A nanobody against a putative PTS system enzyme IIA component

The starting design was a 121-residue nanobody that sat with its CDR2 and CDR3 loops against a putative PTS system enzyme IIA component (enzyme I) from Gammaproteobacteria. All structures and changes in binding described here were computed, and none was confirmed by experiment.

Target sequence: MNKSLITKETILLDFEADSKADAVHRICAHLFLLKKTQDPSGLYRDIIAREEVVSTFAGTHTAIPHTISDYVDEPVLVFARLKDDDFTWNGNDEDVRFIFLLSAPKKDDLKKLRQSQSYVFSSIAQLLGQPKVLDLWLTTEDKQVVLDSLLQAIETNRTITI

Starting nanobody: QVQLVETGGGLVQPGGSLRLSCTASGFNFILYSMNWVRQAPGKGLEWLSGINGGFNNTYYADSVKGRFTISRDNAKNTLYLQMNSLQPDDTAVYFCARSYIFYLPEDLDYWGQGTQVTVSS

In silico complex, binder last:
């Protein structure tokens, strides 16, 4: 089984959703079809519970829903590019074109787990600060292009942190 | 060793302004959200504002929204709080505190020693 954080199967380039709740629900259903979760409803509830405390709208056309959940066995990151340009996360914010959904299993060392999630999102934030990367993510039809950019950034930040 | 050191507190008259600084060391600053929390005399802790490390999002408690501005300079490992239109009930010890990116204020793991702000005629 592939234990990679993100793969082509978790990159969705023509994603459609009507709302934040619909988007999270559809991504959890997709993860169930990929056998990344045994209980997509449980995973959905964990993500929404986290979202309800402080919204995960990140700016720069991006939302980063995330949770620590018993309903995944391995960390998983989904990239979803919204097909439409009128989708909003909270109803009155700028449009969201990218959703990065991250779930990780509960582990004994919660600090290490939270640091890992921060590391992933910091890597994504650095990429979003590059206009050429943003243009590439908006326009590419090749999932490998997205995958390579994310894996390279995550590996680069891991080396710097260590 | 994680260290957070607040500076910039002092005595100011009502309606005045003050800028607090918090210098961070011992960790990779950009990987973490930073927060301001205050404690008024005889009261509990009140979270005021947060700013994430990699995204350009800021968050404010309703009590300070529009008057206080959080910012950070990642090159200097420094967090700022610009406080305008200060009133006597803003008198408190102000702390900077670290959290993981996009975590709740109750997940604050390291705190500075605080700096006193006194708003008085």
């Amino acid at each position: 089984m592939n234990k990679s954080l993100i793969t082509k199967e978790t990159i969705l380039l023509d994603f459609e959703a009507d709302s934040k709740a619909d988007a999270v629900h559809r991504i959890c259903a997709h993860l169930f079809l990929l056998k990344k979760t045994q209980d997509p409803s449980g995973l959905y509830r964990d993500i929404i519970a986290r979202e309800e405390v402080v919204s995960t709208f990140a700016g720069t056309h991006t939302a980063i829903p995330h949770t620590i959940s018993d309903y995944v066995d391995e960390p998983v990151l989904v990239f979803a590019r919204l097909k439409d340009d009128d989708f909003t996360w909270n109803g009155n914010d700028e449009d969201v074109r990218f959703i990065f959904l991250l779930s990780a299993p509960k582990k004994d060392d919660l600090k290490k787990l939270r640091q890992s999630q921060s590391y992933v999102f910091s890597s994504i934030a650095q990429l979003l600060g590059q206009p050429k990367v943003l243009d590439l993510w908006l326009t590419t039809e090749d999932k490998q292009v997205v995958l390579d950019s994310l894996l390279q950034a995550i590996e680069t930040n891991r080396t710097i942190t260590i | 060793q994680v260290q957070l050191v607040e500076t910039g507190g002092g005595l100011v008259q009502p309606g005045g302004s003050l800028r607090l600084s918090c210098t961070a060391s011992g960790f990779n600053f950009i990987l973490y959200s930073m927060n301001w929390v205050r404690q008024a005399p005889g009261k509990g802790l009140e979270w005021l504002s947060g700013i994430n490390g990699g995204f350009n999002n800021t968050y404010y408690a309703d009590s300070v929204k529009g008057r206080f501005t959080i910012s950070r300079d990642n090159a200097k490992n420094t967090l700022y709080l610009q406080m305008n239109s200060l009133q006597p009930d803003d008198t408190a010890v102000y702390f900077c505190a670290r959290s993981y990116i996009f975590y709740l204020p109750e997940d604050l793991d390291y705190w500075g020693q605080g700096t006193q702000v006194t708003v008085s005629s």

Numbering runs sequentially along each chain, without an antibody scheme. In CDR2, Phe55 rested in a hydrophobic patch formed by target Ala58, Ile64, Phe121, Ala125 and Leu128. In CDR3, Tyr100 lay along target Lys111, Arg114 and Gln115, Ile101 met target Ser118 and Phe121, and Phe102 leaned on target Ile64 and His66. Binder Asp107 made a salt bridge with target Arg114.

With leucine in place of Tyr100 and valine in place of Phe102, recognition of the target was predicted to deteriorate. No reliable pose emerged. Two contacting rings had become smaller aliphatic groups, but their effects could not be separated.

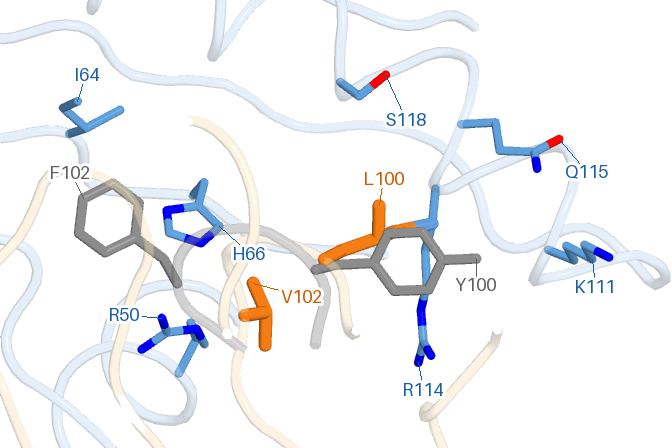
Leucine at 100 and valine at 102 near target His66 and Arg114, with old side chains gray, new ones orange and target residues blue. Here and below, any dashes link polar atoms that lie close in one sampled model; the text follows the consensus of the predictions, so the two can differ.

Aspartate in place of Leu31, with leucine in place of Ile101, gave looser predicted binding. Binder Leu31 had only grazed the target around Tyr119 and Ser122. The variant could not be placed with confidence, leaving it unclear whether the charge or the altered branching mattered.

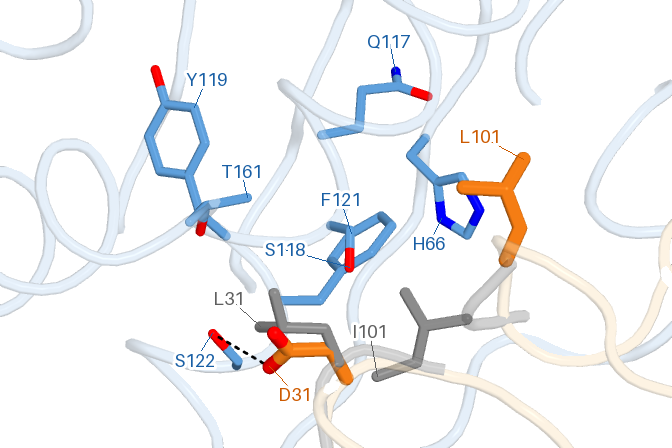
Aspartate at 31 and leucine at 101 near target Ser118, Tyr119 and Phe121.

For arginine in place of Tyr100 and asparagine in place of Tyr103, the prediction was unfavorable. The pose was uncertain, though a positive charge beside target Lys111 and Arg114 could plausibly have been repelled.

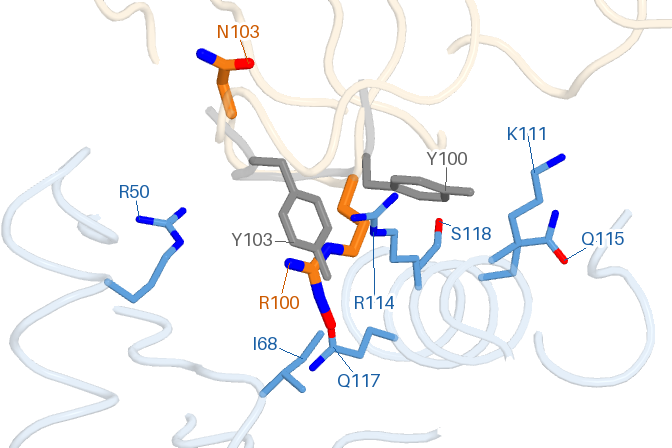
Arginine at 100 and asparagine at 103 near target Arg50, Lys111 and Arg114.

In the variant with leucine in place of Phe55 and phenylalanine in place of Tyr100, the modelled hold was weaker. Leucine may have covered the hydrophobic patch less fully, but there was no dependable structure to show it.

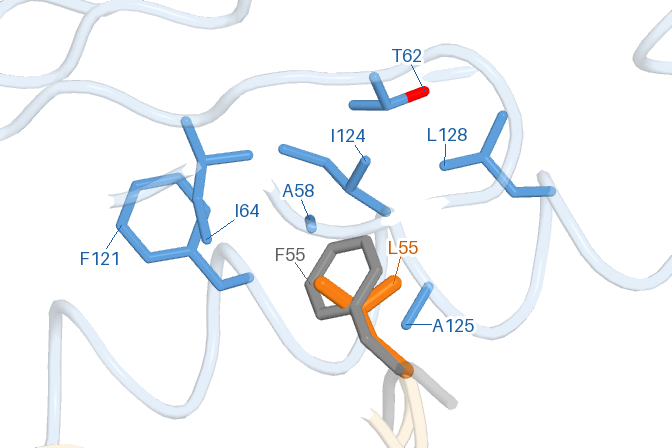
Leucine at 55, laid onto the earlier design's pose, near target Ile64, Phe121 and Leu128.

The nanobody carrying arginine in place of Pro105 was predicted to outperform the starting design. Proline had made no lasting contact, whereas arginine hydrogen-bonded to the backbone of target Val53. Binder Tyr59 also gained a bond to the backbone of target Ser55, while binder Leu104 left target Val53. Proline cannot donate a hydrogen bond, so adding a donor may have helped. This became the best design so far.

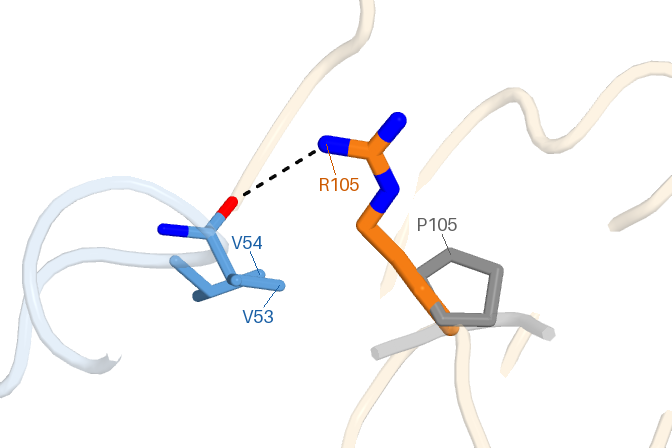
Arginine at 105 beside target Val53 and Val54.

Introducing methionine in place of Leu31 raised the predicted affinity further. Where leucine had just brushed target Ser122, methionine settled against both Ser122 and Tyr119, probably because its unbranched chain reached farther. A salt bridge from binder Glu106 to target Arg114 was lost, but Met31 was carried forward with Arg105.

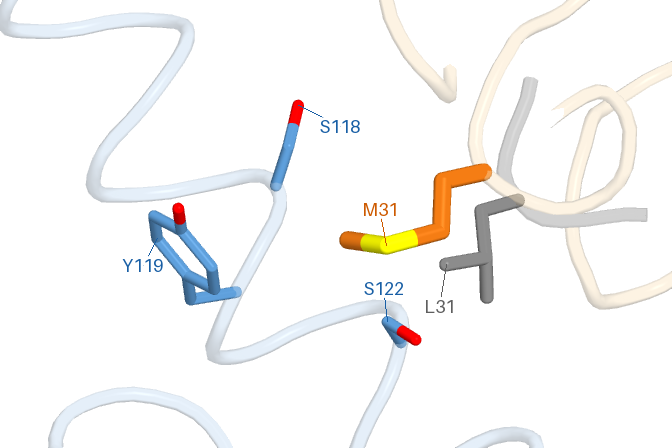
Methionine at 31 beside target Ser118, Tyr119 and Ser122.

With leucine in place of Phe102, recognition was expected to deteriorate sharply. In the best design so far, the ring touched target Thr56, Ile64, His66 and Phe121. Leucine lost the Thr56 contact, and new hydrogen bonds, including one from its backbone to target His66, did not compensate. The site seemed to need the breadth of an aromatic ring.

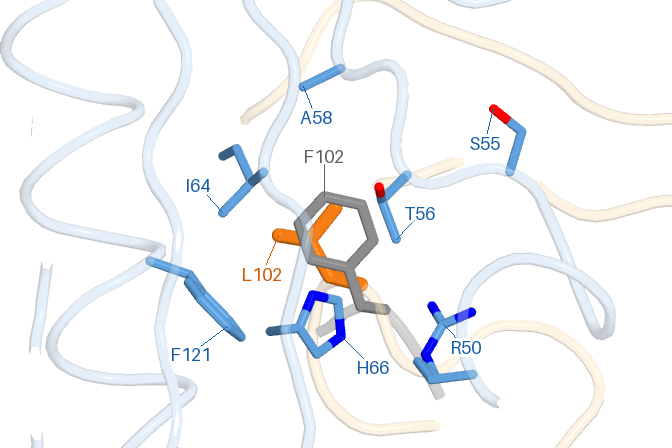
Leucine at 102 among target Thr56, Ile64, His66 and Phe121.

Phenylalanine in place of Tyr103 gave much looser predicted binding. By this stage the tyrosine lay against target Arg114 and hydrogen-bonded to target Gln117. The variant had no trustworthy pose, but since only the hydroxyl was removed, that bond was probably important.

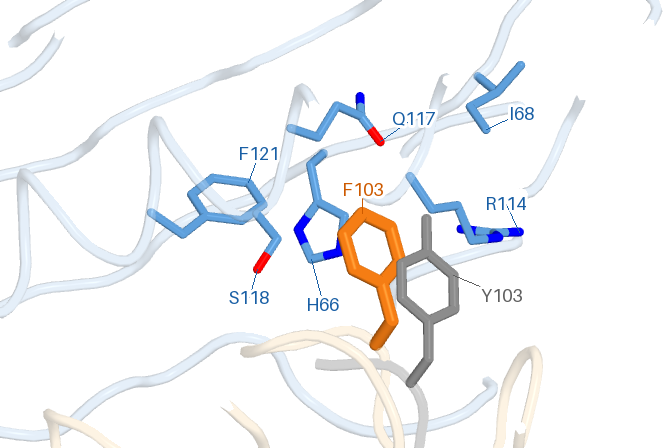
Phenylalanine at 103 near target His66, Arg114 and Gln117.

For glycine in place of Tyr100 and phenylalanine in place of Leu104, the computed effect was strongly unfavorable. Tyrosine had covered target Arg114 and Gln115, while leucine had scarcely reached target Val54. With no settled pose, the new ring's role remained unknown.

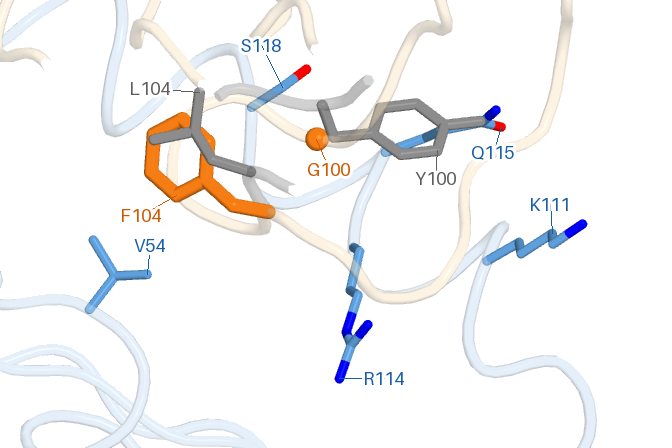
Glycine at 100 and phenylalanine at 104 near target Val54, Arg114 and Gln115.

In the variant with serine in place of Met31 and glutamine in place of Phe102, the modelled hold was much weaker. Serine fell short of target Tyr119. Glutamine found a hydrogen bond to the backbone of target Arg114 but gave up target Ile64, and binder Phe55 lost target Phe121. The new polar contact apparently could not repay the lost hydrophobic packing.

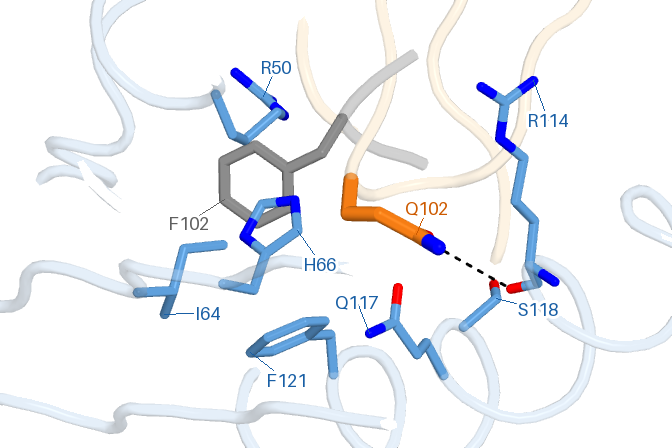
Glutamine at 102 among target Ile64, His66, Arg114 and Phe121.

The nanobody carrying glutamate in place of Met31 and tryptophan in place of Tyr103 was predicted to underperform the best design so far. Glutamate bonded through its backbone to target Ser118 but lost methionine's packing. Tryptophan lay against target Arg50 and Arg114 without the bond to Gln117. Either loss could have been responsible.

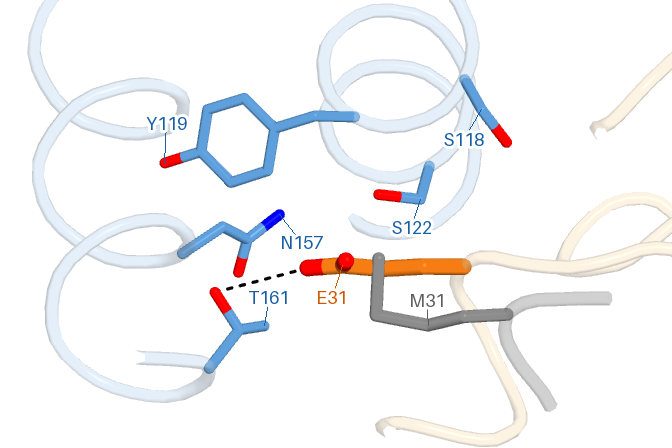
Glutamate at 31 near target Ser118, Tyr119 and Ser122.

Introducing glutamine in place of Tyr100 greatly lowered the predicted affinity. Glutamine still touched target Gln115 and added a hydrogen bond to target Ser118, but it no longer covered target Arg114. A flat ring against that arginine seemed to be worth more than the extra bond.

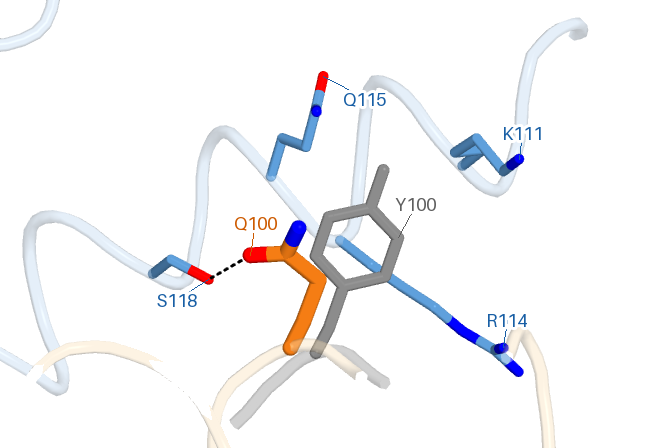
Glutamine at 100 beside target Arg114, Gln115 and Ser118.

With glycine in place of Tyr100 as the only substitution, recognition was predicted to deteriorate severely. No convincing pose was found. Glycine left nothing to lay against target Arg114 and Gln115, and it may also have loosened the loop.

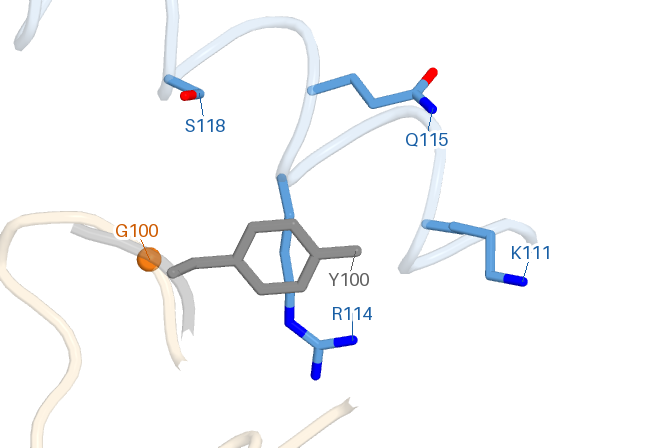
Glycine at 100 near target Lys111, Arg114 and Gln115.

Glutamine in place of Ile101, with glutamate in place of Asp107, gave tighter predicted binding. Glutamine kept isoleucine's contact with target Phe121, hydrogen-bonded to target Ser122 and bonded through its backbone to target Ser118. An amide plausibly suited this serine-lined helix face. Glutamate preserved the salt bridge to target Arg114, and the binder's framework Trp47 came against target Val54. Neither substitution was tried alone, and both passed into the best design so far.

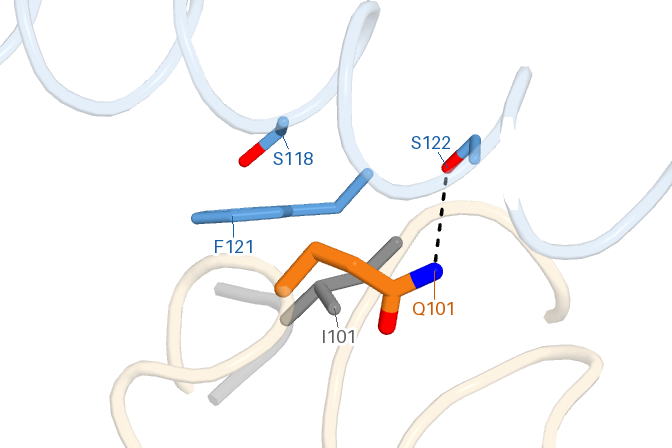
Glutamine at 101 beside target Ser118, Phe121 and Ser122.

For alanine in place of Gly54 and phenylalanine in place of Tyr100, the prediction was unfavorable. Alanine, like glycine, only skimmed target Ala125, and phenylalanine still covered target Arg114 and Gln115, so the local contacts explained little. Binder Phe55 and Gln101 both lost target Phe121, however, suggesting a shift in how the loops sat.

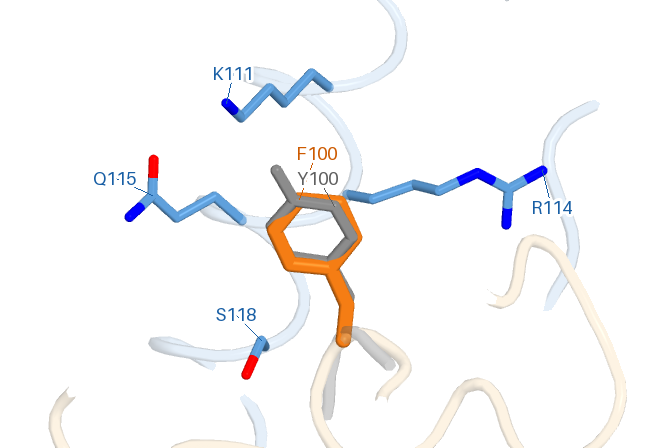
Phenylalanine at 100 beside target Lys111, Arg114 and Gln115.

In the variant with valine in place of Gln101 and serine in place of Tyr103, the modelled hold was far weaker. Valine touched target Phe121 but lost the bonds to target Ser118 and Ser122. Serine made no persistent contact where tyrosine had engaged target His66, Arg114 and Gln117, presumably because its hydroxyl could not reach.

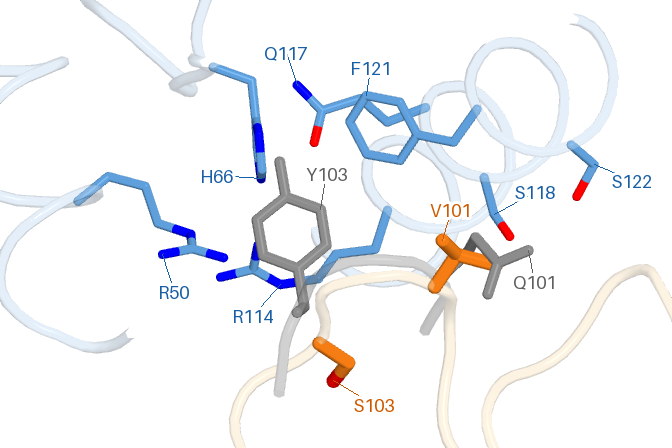
Valine at 101 and serine at 103 near target His66, Gln117, Phe121 and Ser122.

The nanobody carrying glycine in place of Tyr100 and isoleucine in place of Gln101 was predicted to fall far below the best design so far. Its placement was unreliable, but it lacked both the ring that had covered target Arg114 and the amide that had bonded to target Ser122.

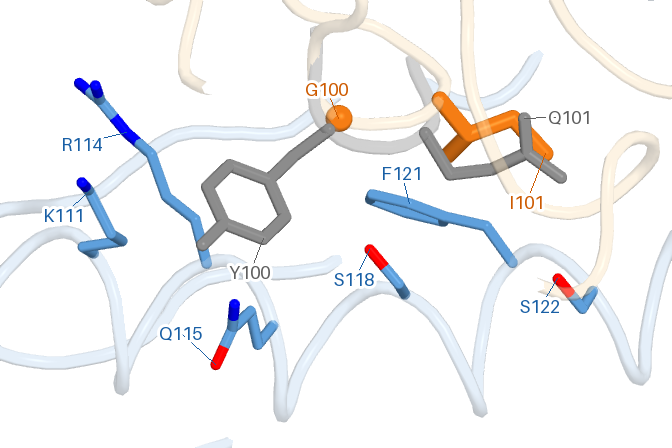
Glycine at 100 and isoleucine at 101 near target Arg114, Phe121 and Ser122.

The best design overall carried Met31, Gln101, Arg105 and Glu107. It was predicted to bind far better than the starting nanobody, and its interface was modelled with confidence.

Final nanobody: QVQLVETGGGLVQPGGSLRLSCTASGFNFIMYSMNWVRQAPGKGLEWLSGINGGFNNTYYADSVKGRFTISRDNAKNTLYLQMNSLQPDDTAVYFCARSYQFYLREELDYWGQGTQVTVSS

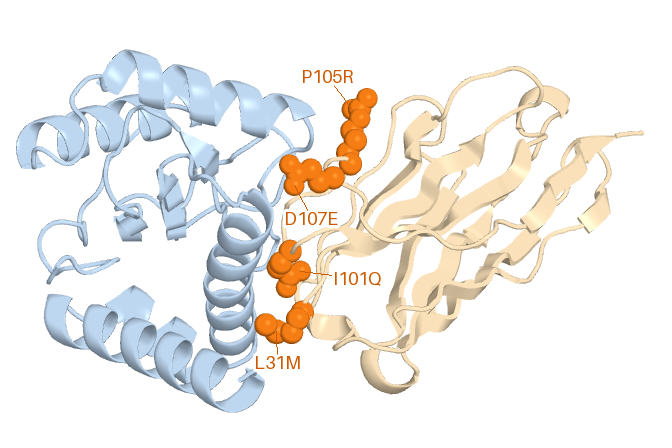
The whole final complex, with the target pale blue, the binder pale orange and the side chains that differ from the start as orange spheres.

Against this target, the predictions favored an aromatic core in the binder: Phe55 in the hydrophobic patch, Tyr100 over target Arg114 and Gln115, Phe102 against target Ile64 and His66, and Tyr103 bonded to target Gln117. Single substitutions supported the last three, while the case for Phe55 rested mainly on its contacts. Around that core they favored methionine at 31 reaching target Tyr119, arginine at 105 bonding to the backbone of target Val53, and, as a pair, glutamine at 101 facing target Ser122 and glutamate at 107 facing target Arg114. They argued against removing the hydroxyl of binder Tyr103 or exchanging the core rings for smaller or polar side chains, even where the exchange brought a new hydrogen bond.